Researcher: A tyrosine on a helix marks this site, flanked by loops and charged strands. The target is a heavy metal-binding domain-containing protein from the Terrabacteria group, and the binder is a nanobody.

Target sequence: MVEEAIHSQKEAERAIAEKQKSLASMLITSGFNFDGYKIRKYSGYISGDAAVQVSRGQEGIFASPTNVGDALMANLSNIRREALSELKEAAYALGCNAVIGVDFDYLTLDPETVNARGGTLYMPYVFGVTANGNAVIIEEQ

Starting nanobody: QVQLVESGGGLVQVGGSLRLSCVVSGSIYGLYFMGWYRQAPGKRREMVADITSSGRLVYAGSVKGRFTISRDNAKKTSYLQMNNVKPEDTGVYYCRLFGYGTYWGQGTQVTVSS

Predicted complex (target, then binder):
């Protein structure tokens, strides 16, 4: 009983890992086709989203290579990757193996509000990314 | 090198049941779909059932409600459960992988006797 439960858990973990590897390698393009493949089915417009907050209070005159500029670019790269991952998951859920017409939309918010005493209260910047595309089934020609 | 091995074919009485299995050996890159096709003598090979990596299904109209395709991704295996078989179901059944690549098994004979 316990050994069966452990074996079953390891099989499930391996299956999840294999799915994630397959999704990471899912073909995507900003174009409308893939050389060597035909589109068997168009399944619909899909999207994936990600966002991050970035602190305002890290400014300095000049800082090391790990300064604000590097952190900002890393955050942007991370949310693009996350949005794309969500897009691929959406395609997978529709039974598709590729995404065409992939594009990104960006959202930047500079939120502020008024504290109880009437002063301005600044919130962290919010950066958002939406990855868009059409889920398709492709087949080797 | 990818190989597909079918099993479970044979003789079955009209109205009976049979279960086909297809085991994939070798390394498959990326997402792949599995399917079953069949060919009767003198006829073209026809799709019976397809199943995506996420488990979405498509059946030929002639087998809908009688056959069930399933897959076990951990075992790299697909199954075709054939229920209430008819003489028209006689033929060679082929396992197929498709998508980024295309692979066929050697086929297994299914013969429905009256």
């Amino acid at each position: 009983m316990v050994e069966e439960a452990i074996h079953s858990q390891k099989e499930a973990e391996r299956a999840i890992a294999e799915k994630q590897k397959s999704l990471a390698s899912m073909l995507i393009t900003s174009g409308f086709n893939f050389d060597g493949y035909k589109i068997r089915k168009y399944s619909g417009y899909i999207s994936g989203d990600a966002a991050v907050q970035v602190s305002r209070g890290q400014e300095g005159i000049f800082a090391s290579p790990t300064n604000v500029g590097d952190a900002l670019m890393a955050n942007l790269s991370n949310i693009r990757r996350e949005a794309l991952s969500e897009l691929k998951e959406a395609a997978y859920a529709l039974g598709c193996n590729a995404v065409i017409g992939v594009d990104f939309d960006y959202l930047t918010l500079d939120p502020e509000t008024v504290n109880a005493r009437g002063g301005t209260l600044y919130m962290p910047y919010v950066f958002g990314v939406t990855a868009n595309g059409n889920a398709v089934i492709i087949e080797e020609q | 090198q990818v190989q597909l091995v079918e099993s479970g074919g044979g003789l079955v009485q009209v109205g009976g049941s049979l279960r086909l299995s297809c085991v994939v050996s070798g390394s498959i890159y990326g997402l792949y779909f599995m399917g079953w096709y069949r060919q009767a003598p003198g006829k073209r090979r026809e799709m019976v059932a397809d199943i995506t990596s996420s488990g979405r299904l498509v059946y030929a109209g002639s087998v809908k409600g009688r056959f069930t395709i399933s897959r076990d991704n951990a075992k790299k295996t697909s199954y075709l459960q054939m229920n209430n078989v008819k003489p028209e179901d006689t033929g060679v059944y082929y396992c197929r992988l498709f998508g980024y690549g295309t692979y066929w098994g050697q086929g297994t004979q299914v013969t429905v006797s009256s």

Modeller: All structures and effects here come from computed models of the interface, not from measurements. Numbering is sequential along each chain, with no antibody scheme. Each design mutates the best binder so far, the reference.

Researcher: Is p.Phe33Met likely to make the binder stickier?

Modeller: No, likely far less sticky. In CDR1, Phe33 rests against target Asn97 and Ile137. Methionine yields no reliable pose, suggesting that a flexible chain cannot replace the flat ring.

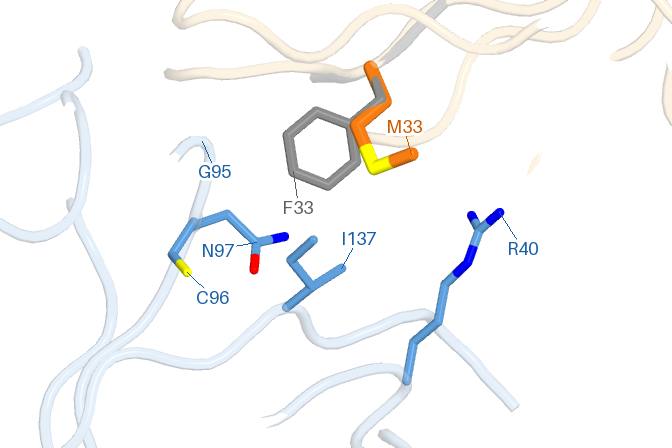
p.Phe33Met is overlaid on the reference near target Asn97 and Ile137, with the old side chain gray, the new orange and the target blue. Only one of the repeated predictions is pictured each time, with dashes for its possible hydrogen bonds; a bond that most other predictions lack is treated as absent in the text.

Researcher: Is p.Gly30Leu/p.Leu31Pro/p.Tyr100Trp bad news for binding?

Modeller: Yes, predicted binding suffers badly, with no dependable placement. In CDR1, Gly30 grazes target Ser22 and Ser25, while Leu31 meets target Ser22, Tyr92 and Asn97. CDR3's Tyr100 hydrogen-bonds to the target backbone at Leu27 and Asn97. Tryptophan may not reproduce those bonds, but any of the mutations could be responsible.

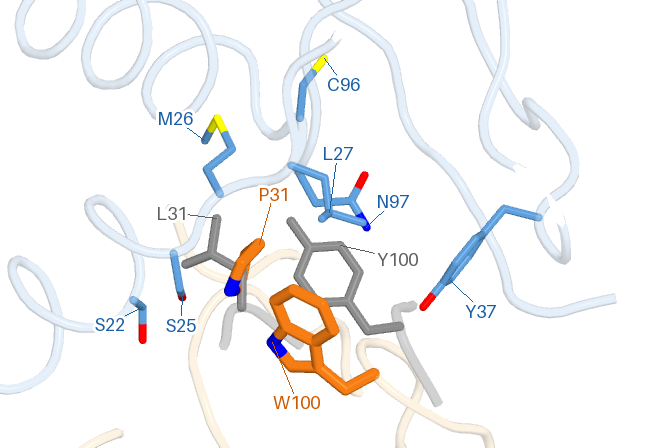
p.Leu31Pro/p.Tyr100Trp is overlaid near target Ser22, Leu27 and Asn97.

Researcher: What is the expected outcome of p.Gly99Tyr?

Modeller: Likely greatly impaired relative to the reference. CDR3's Gly99 bonds backbone to backbone with target Glu140, and the variant has no clear pose. That close approach probably leaves no room for a ring.

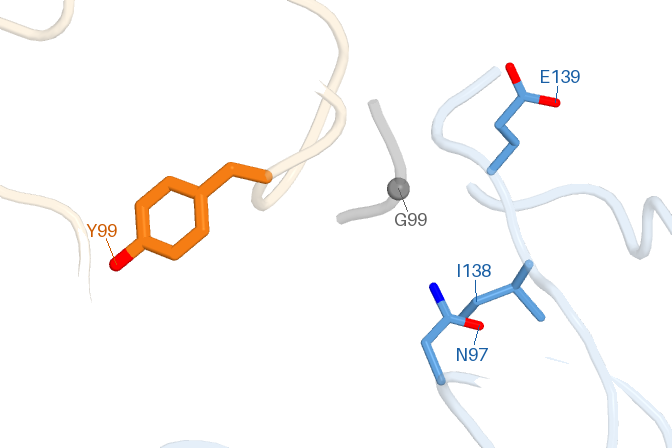
p.Gly99Tyr is overlaid near target Ile138 and Glu139.

Researcher: Should p.Gly30Asp/p.Arg96Lys make it stickier?

Modeller: No, likely much less sticky, and its position becomes uncertain. CDR3's Arg96 forms a salt bridge with target Glu139, despite lying near target Arg40. Lysine keeps the charge but may lack the reach, or aspartate may fit poorly in CDR1.

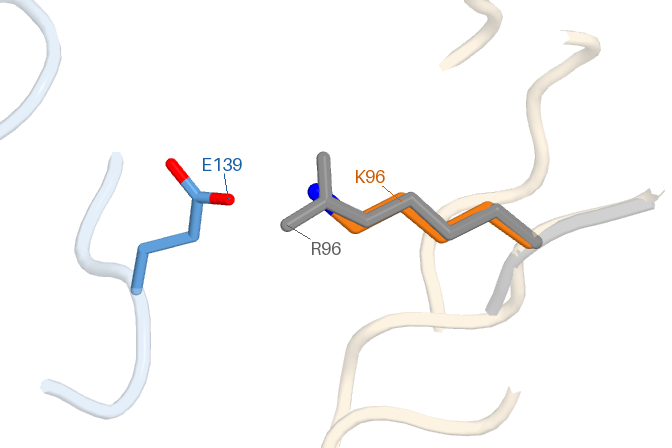
p.Arg96Lys is overlaid beside target Glu139.

Researcher: Does p.Tyr29Phe/p.Asp50Arg/p.Thr102Glu spell trouble?

Modeller: Yes, modelled binding falls steeply, and no convincing complex emerges. Binder Tyr29 touches target Ser25, CDR2's Asp50 pairs with target Arg40, and the backbone of binder Thr102 bonds to target Glu140. Both new charges would face like charges, so repulsion is plausible.

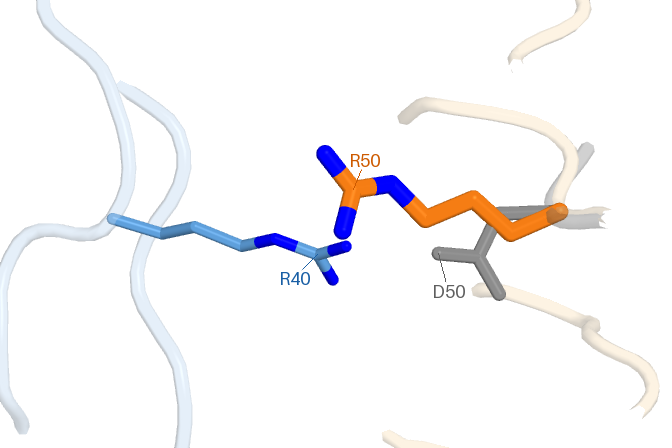
p.Asp50Arg is overlaid beside target Arg40.

Researcher: How should p.Tyr29Phe/p.Ser54Gly compare with the reference?

Modeller: Likely impaired. Binder Phe29 still touches target Ser25. CDR2's Ser54 lies against target Tyr92 and bonds to its backbone, whereas glycine hardly reaches it. Binder Arg56 also loses packing against target Leu94 and nears the positive Lys41. These changes seem to outweigh binder Leu31's new contact with target Met26.

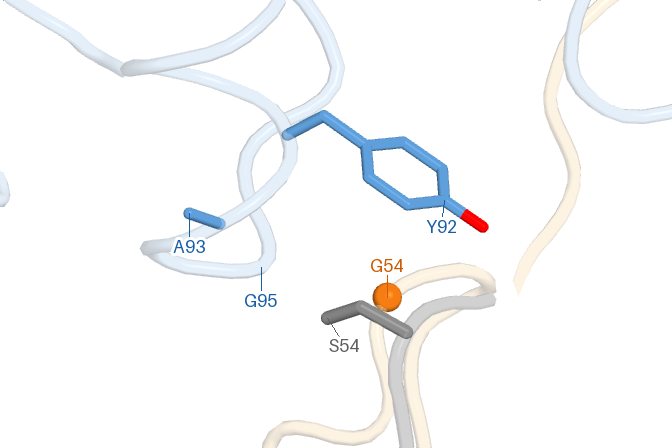
p.Ser54Gly is shown with target Tyr92, Ala93 and Gly95.

Researcher: Is p.Thr52Asp/p.Gly99Leu likely to be stickier?

Modeller: No, likely far less sticky, without a trustworthy pose. CDR2's Thr52 sits against target Gly95, where a charge may be unwelcome. Leucine at binder position 99, like tyrosine, could obstruct the backbone bond to target Glu140.

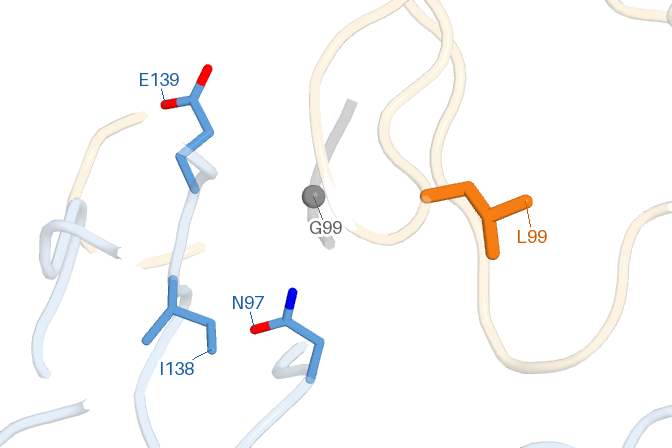
p.Gly99Leu is overlaid near target Asn97, Ile138 and Glu139.

Researcher: Is p.Tyr100Arg bad news?

Modeller: Yes, predicted binding suffers severely, and the placement is unresolved. Besides making hydrogen bonds, binder Tyr100 nestles among target Leu27, Tyr37, Asn97 and Ile138. That partly hydrophobic niche probably suits a hydroxyl-tipped ring better than a flexible, charged chain.

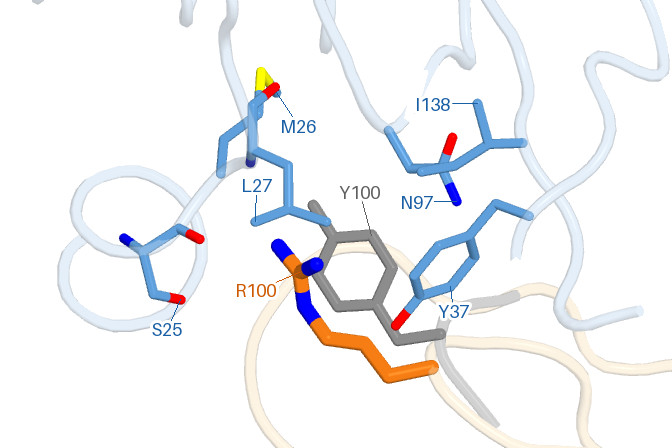
p.Tyr100Arg is overlaid among target Leu27, Tyr37 and Ile138.

Researcher: Give the expected outcome of p.Leu31Ser/p.Thr52Asn/p.Arg96Asn.

Modeller: Likely heavily impaired. Serine offers less surface than leucine to target Ser22, Tyr92 and Asn97, binder Asn52 changes the shape facing target Gly95, and binder Asn96 cannot form a salt bridge with target Glu139. Without a reliable pose, these remain possible causes.

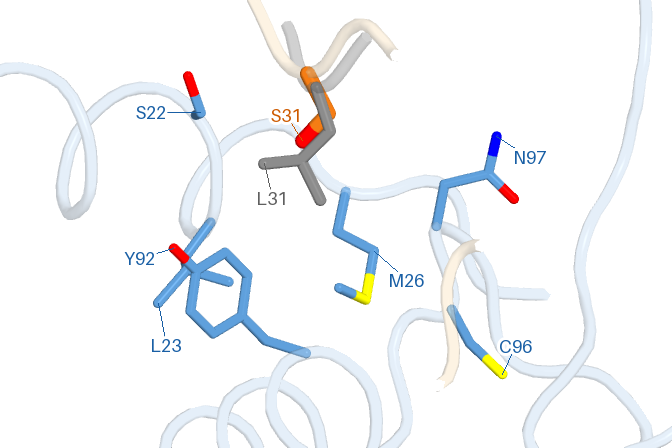
p.Leu31Ser is overlaid near target Ser22, Tyr92 and Asn97.

Researcher: Would p.Tyr29Phe/p.Ser54Lys add stickiness?

Modeller: No, it is likely much less sticky, with no settled placement. The earlier design with Phe29 and Gly54 retains a pose, which points to lysine. Its long, charged chain may fit poorly where serine bonds to target Tyr92.

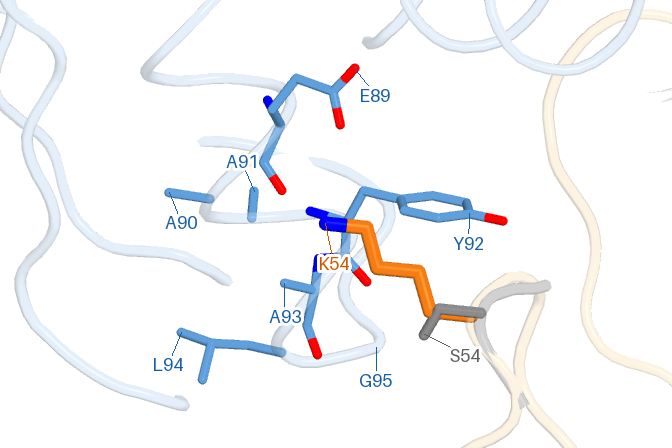
p.Ser54Lys is overlaid near target Tyr92, Ala93 and Leu94.

Researcher: Does p.Ser54Gly/p.Tyr100Ser hurt?

Modeller: Yes, computed binding drops sharply, leaving no credible pose. Glycine removes the hydroxyl that bonds to target Tyr92, and serine is probably too small for the niche between target Leu27, Tyr37 and Ile138.

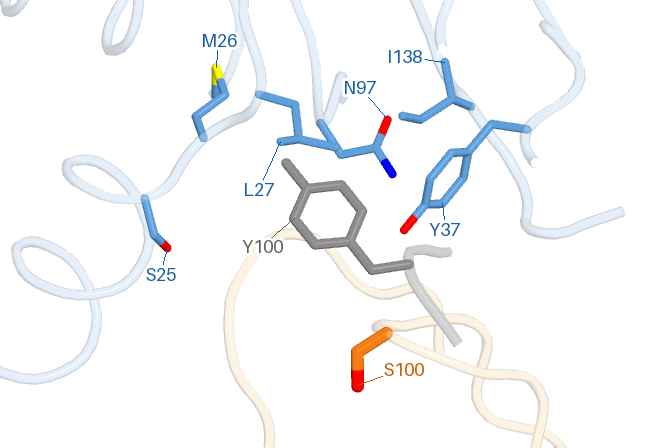
p.Tyr100Ser is overlaid among target Leu27, Tyr37 and Ile138.

Researcher: What is expected of p.Ser53Asp/p.Arg56Ser/p.Gly101Gln?

Modeller: Likely greatly impaired. In CDR2, Ser53's backbone bonds to target Tyr92, while Arg56 lies across target Leu94 and Gly95 and bonds to the former's backbone. CDR3's Gly101 only brushes target Glu140. The variant cannot be placed reliably, and these contacts single out no cause.

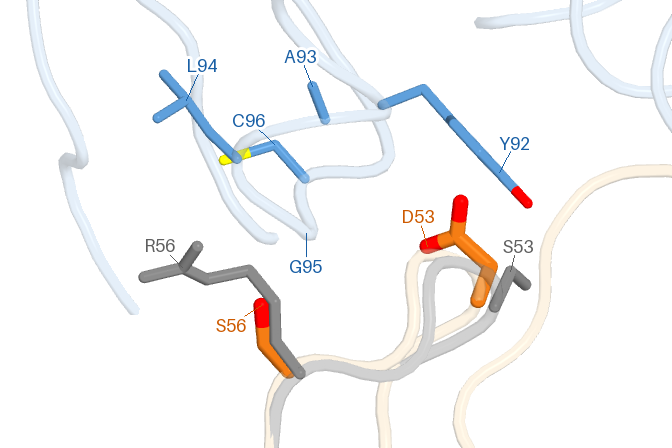
p.Ser53Asp/p.Arg56Ser is overlaid near target Tyr92, Leu94 and Gly95.

Researcher: Is p.Arg56Pro likely to make it stickier?

Modeller: Yes, likely stickier, and it becomes the reference. Proline gives up arginine's contacts and makes no lasting ones. Binder Tyr29 also loses packing against target Ser25, while binder Ser53 loses its bond to target Tyr92 and binder Ser54 its packing there. Binder Thr102 gains a hydrogen bond to target Glu140, but the contacts do not readily explain the improvement.

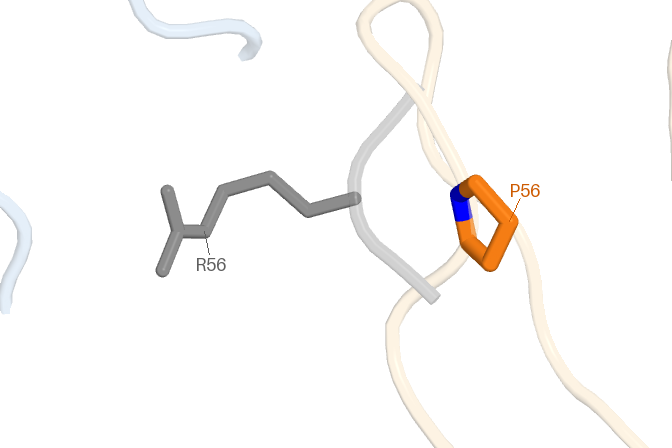
p.Arg56Pro is shown with the old binder overlaid on the new pose and no target residue close enough to draw.

Researcher: Is p.Ser53Trp/p.Ser54Leu/p.Pro56Asn bad news?

Modeller: No, good news: predicted binding rises, and all three mutations carry forward. Both serines only skim the target in the reference. Now binder Trp53 bonds to the backbone of target Tyr92 and covers that residue, Gly95, Cys96 and Asn97. Binder Leu54 lies against target Ala93, Leu94 and Gly95, while binder Asn56 makes no persistent contact. Larger hydrophobic side chains plausibly cover this helix end and loop better, though no mutation is isolated.

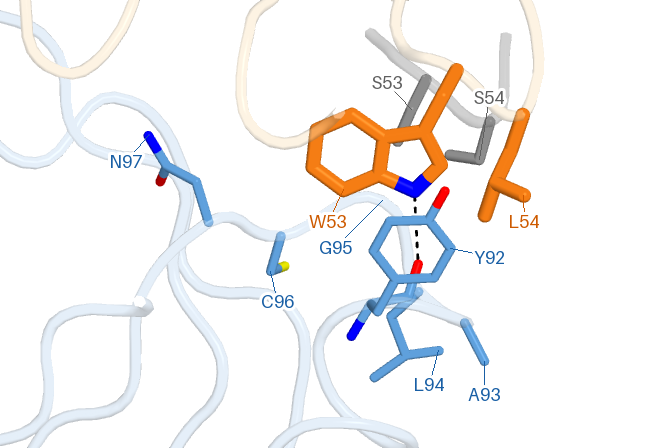
p.Ser53Trp/p.Ser54Leu is shown with target Tyr92 through Asn97.

Researcher: How should p.Trp53Leu/p.Leu54Gly/p.Thr102Ile compare?

Modeller: Likely severely impaired, with no dependable pose. Shrinking both CDR2 residues would strip packing around target Gly95 and remove tryptophan's hydrogen bond. Binder Thr102 bonds to target Glu140 through its backbone, so isoleucine's part is unclear.

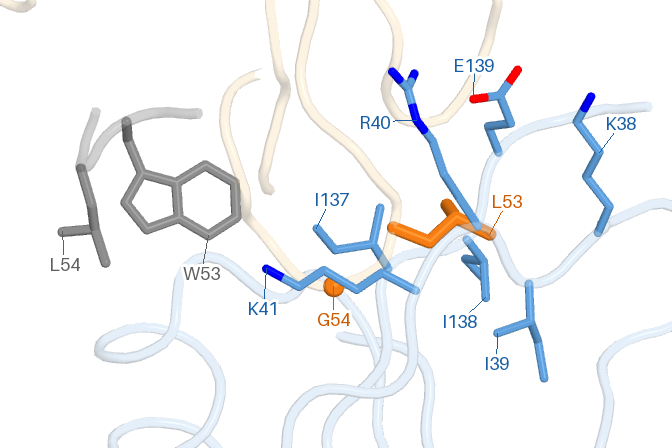
p.Trp53Leu/p.Leu54Gly is overlaid on the reference, with target Arg40, Ile137 and Glu139 among the residues drawn.

Researcher: Would p.Leu31Pro/p.Asp50Glu be stickier?

Modeller: No, likely less sticky. Binder Pro31 keeps leucine's contacts with target Ser22, Met26 and Tyr92 and adds Asn97. Binder Glu50 retains the salt bridge to target Arg40 but loses aspartate's packing against it. With other contacts gained too, the decline is not clearly explained; proline may strain CDR1, or glutamate may be too long.

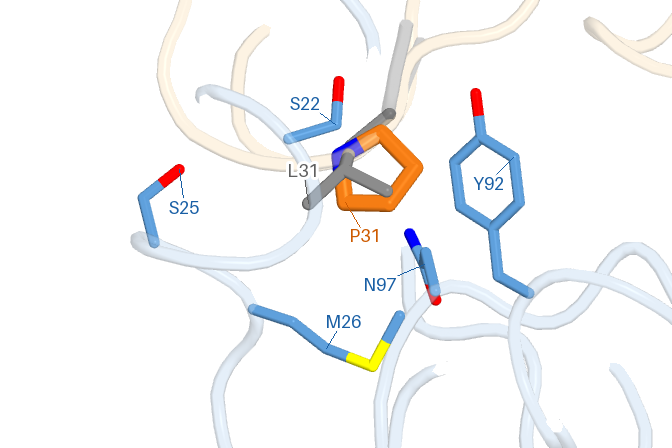
p.Leu31Pro is shown with target Ser22, Met26, Tyr92 and Asn97.

Researcher: Does p.Tyr29Phe/p.Asn56Ser spell trouble?

Modeller: No, modelled binding rises, making this the reference. Binder Phe29 rests on target Ser25, where tyrosine has no lasting contact, and binder position 56 stays disengaged. Binder Leu57 gains target Ile137, and binder Leu31 trades target Met26 for Asn97. Better seating may explain the gain, but neither mutation earns sole credit.

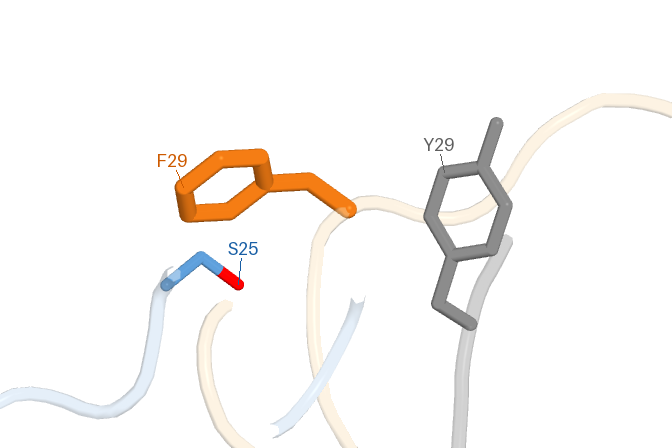
p.Tyr29Phe is shown beside target Ser25, with the old binder overlaid on the new pose.

Researcher: Give the expected outcome of p.Phe29Tyr/p.Leu31Arg.

Modeller: Likely greatly impaired, with the pose in doubt. Tyrosine restores a hydroxyl near target Ser25, but earlier references tolerate it. Arginine is the likelier cause, bringing length and charge where leucine fits against target Ser22, Tyr92 and Asn97.

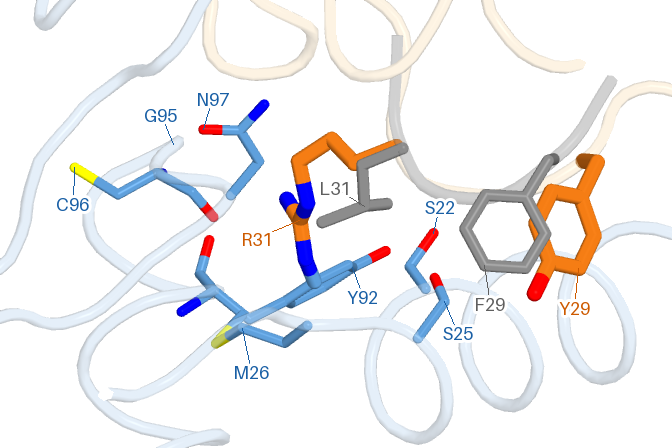
p.Phe29Tyr/p.Leu31Arg is shown with target Ser22, Ser25, Tyr92 and Asn97.

Researcher: Which design is best overall?

Modeller: The one carrying p.Tyr29Phe/p.Ser53Trp/p.Ser54Leu/p.Arg56Ser, which has a confidently modelled interface and is predicted to bind far better than the start.

Its sequence: QVQLVESGGGLVQVGGSLRLSCVVSGSIFGLYFMGWYRQAPGKRREMVADITWLGSLVYAGSVKGRFTISRDNAKKTSYLQMNNVKPEDTGVYYCRLFGYGTYWGQGTQVTVSS

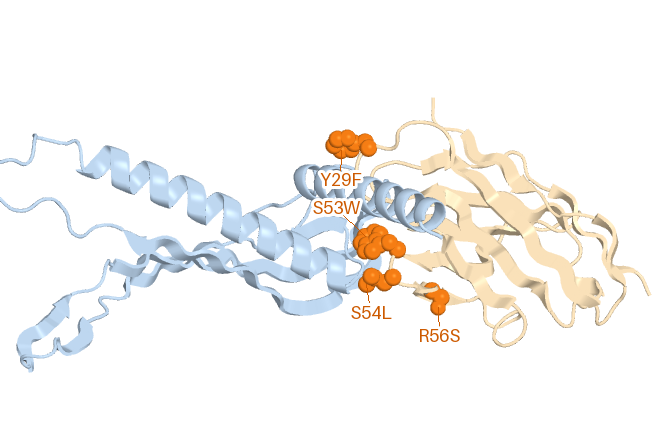
The whole final complex shows the target pale blue, the binder pale orange and side chains changed from the start as orange spheres.

Researcher: What does this target want from a binder?

Modeller: The predictions favor hydrophobic cover over target Tyr92 through Asn97, from an aromatic binder Trp53 and aliphatic Leu54 and Leu31, with binder Phe29 against target Ser25. They also favor binder Asp50 opposite target Arg40 and binder Arg96 opposite target Glu139. Those preferences rest on combined mutations. Single mutations support keeping the binder's Phe33 ring, its hydrogen-bonding Tyr100 and its tiny Gly99, whose backbone meets target Glu140. Binder position 56 appears to need no contact. The predictions argue against bulk at binder position 99, long positive side chains at 31, 54 or 100, and reversing the charge at 50.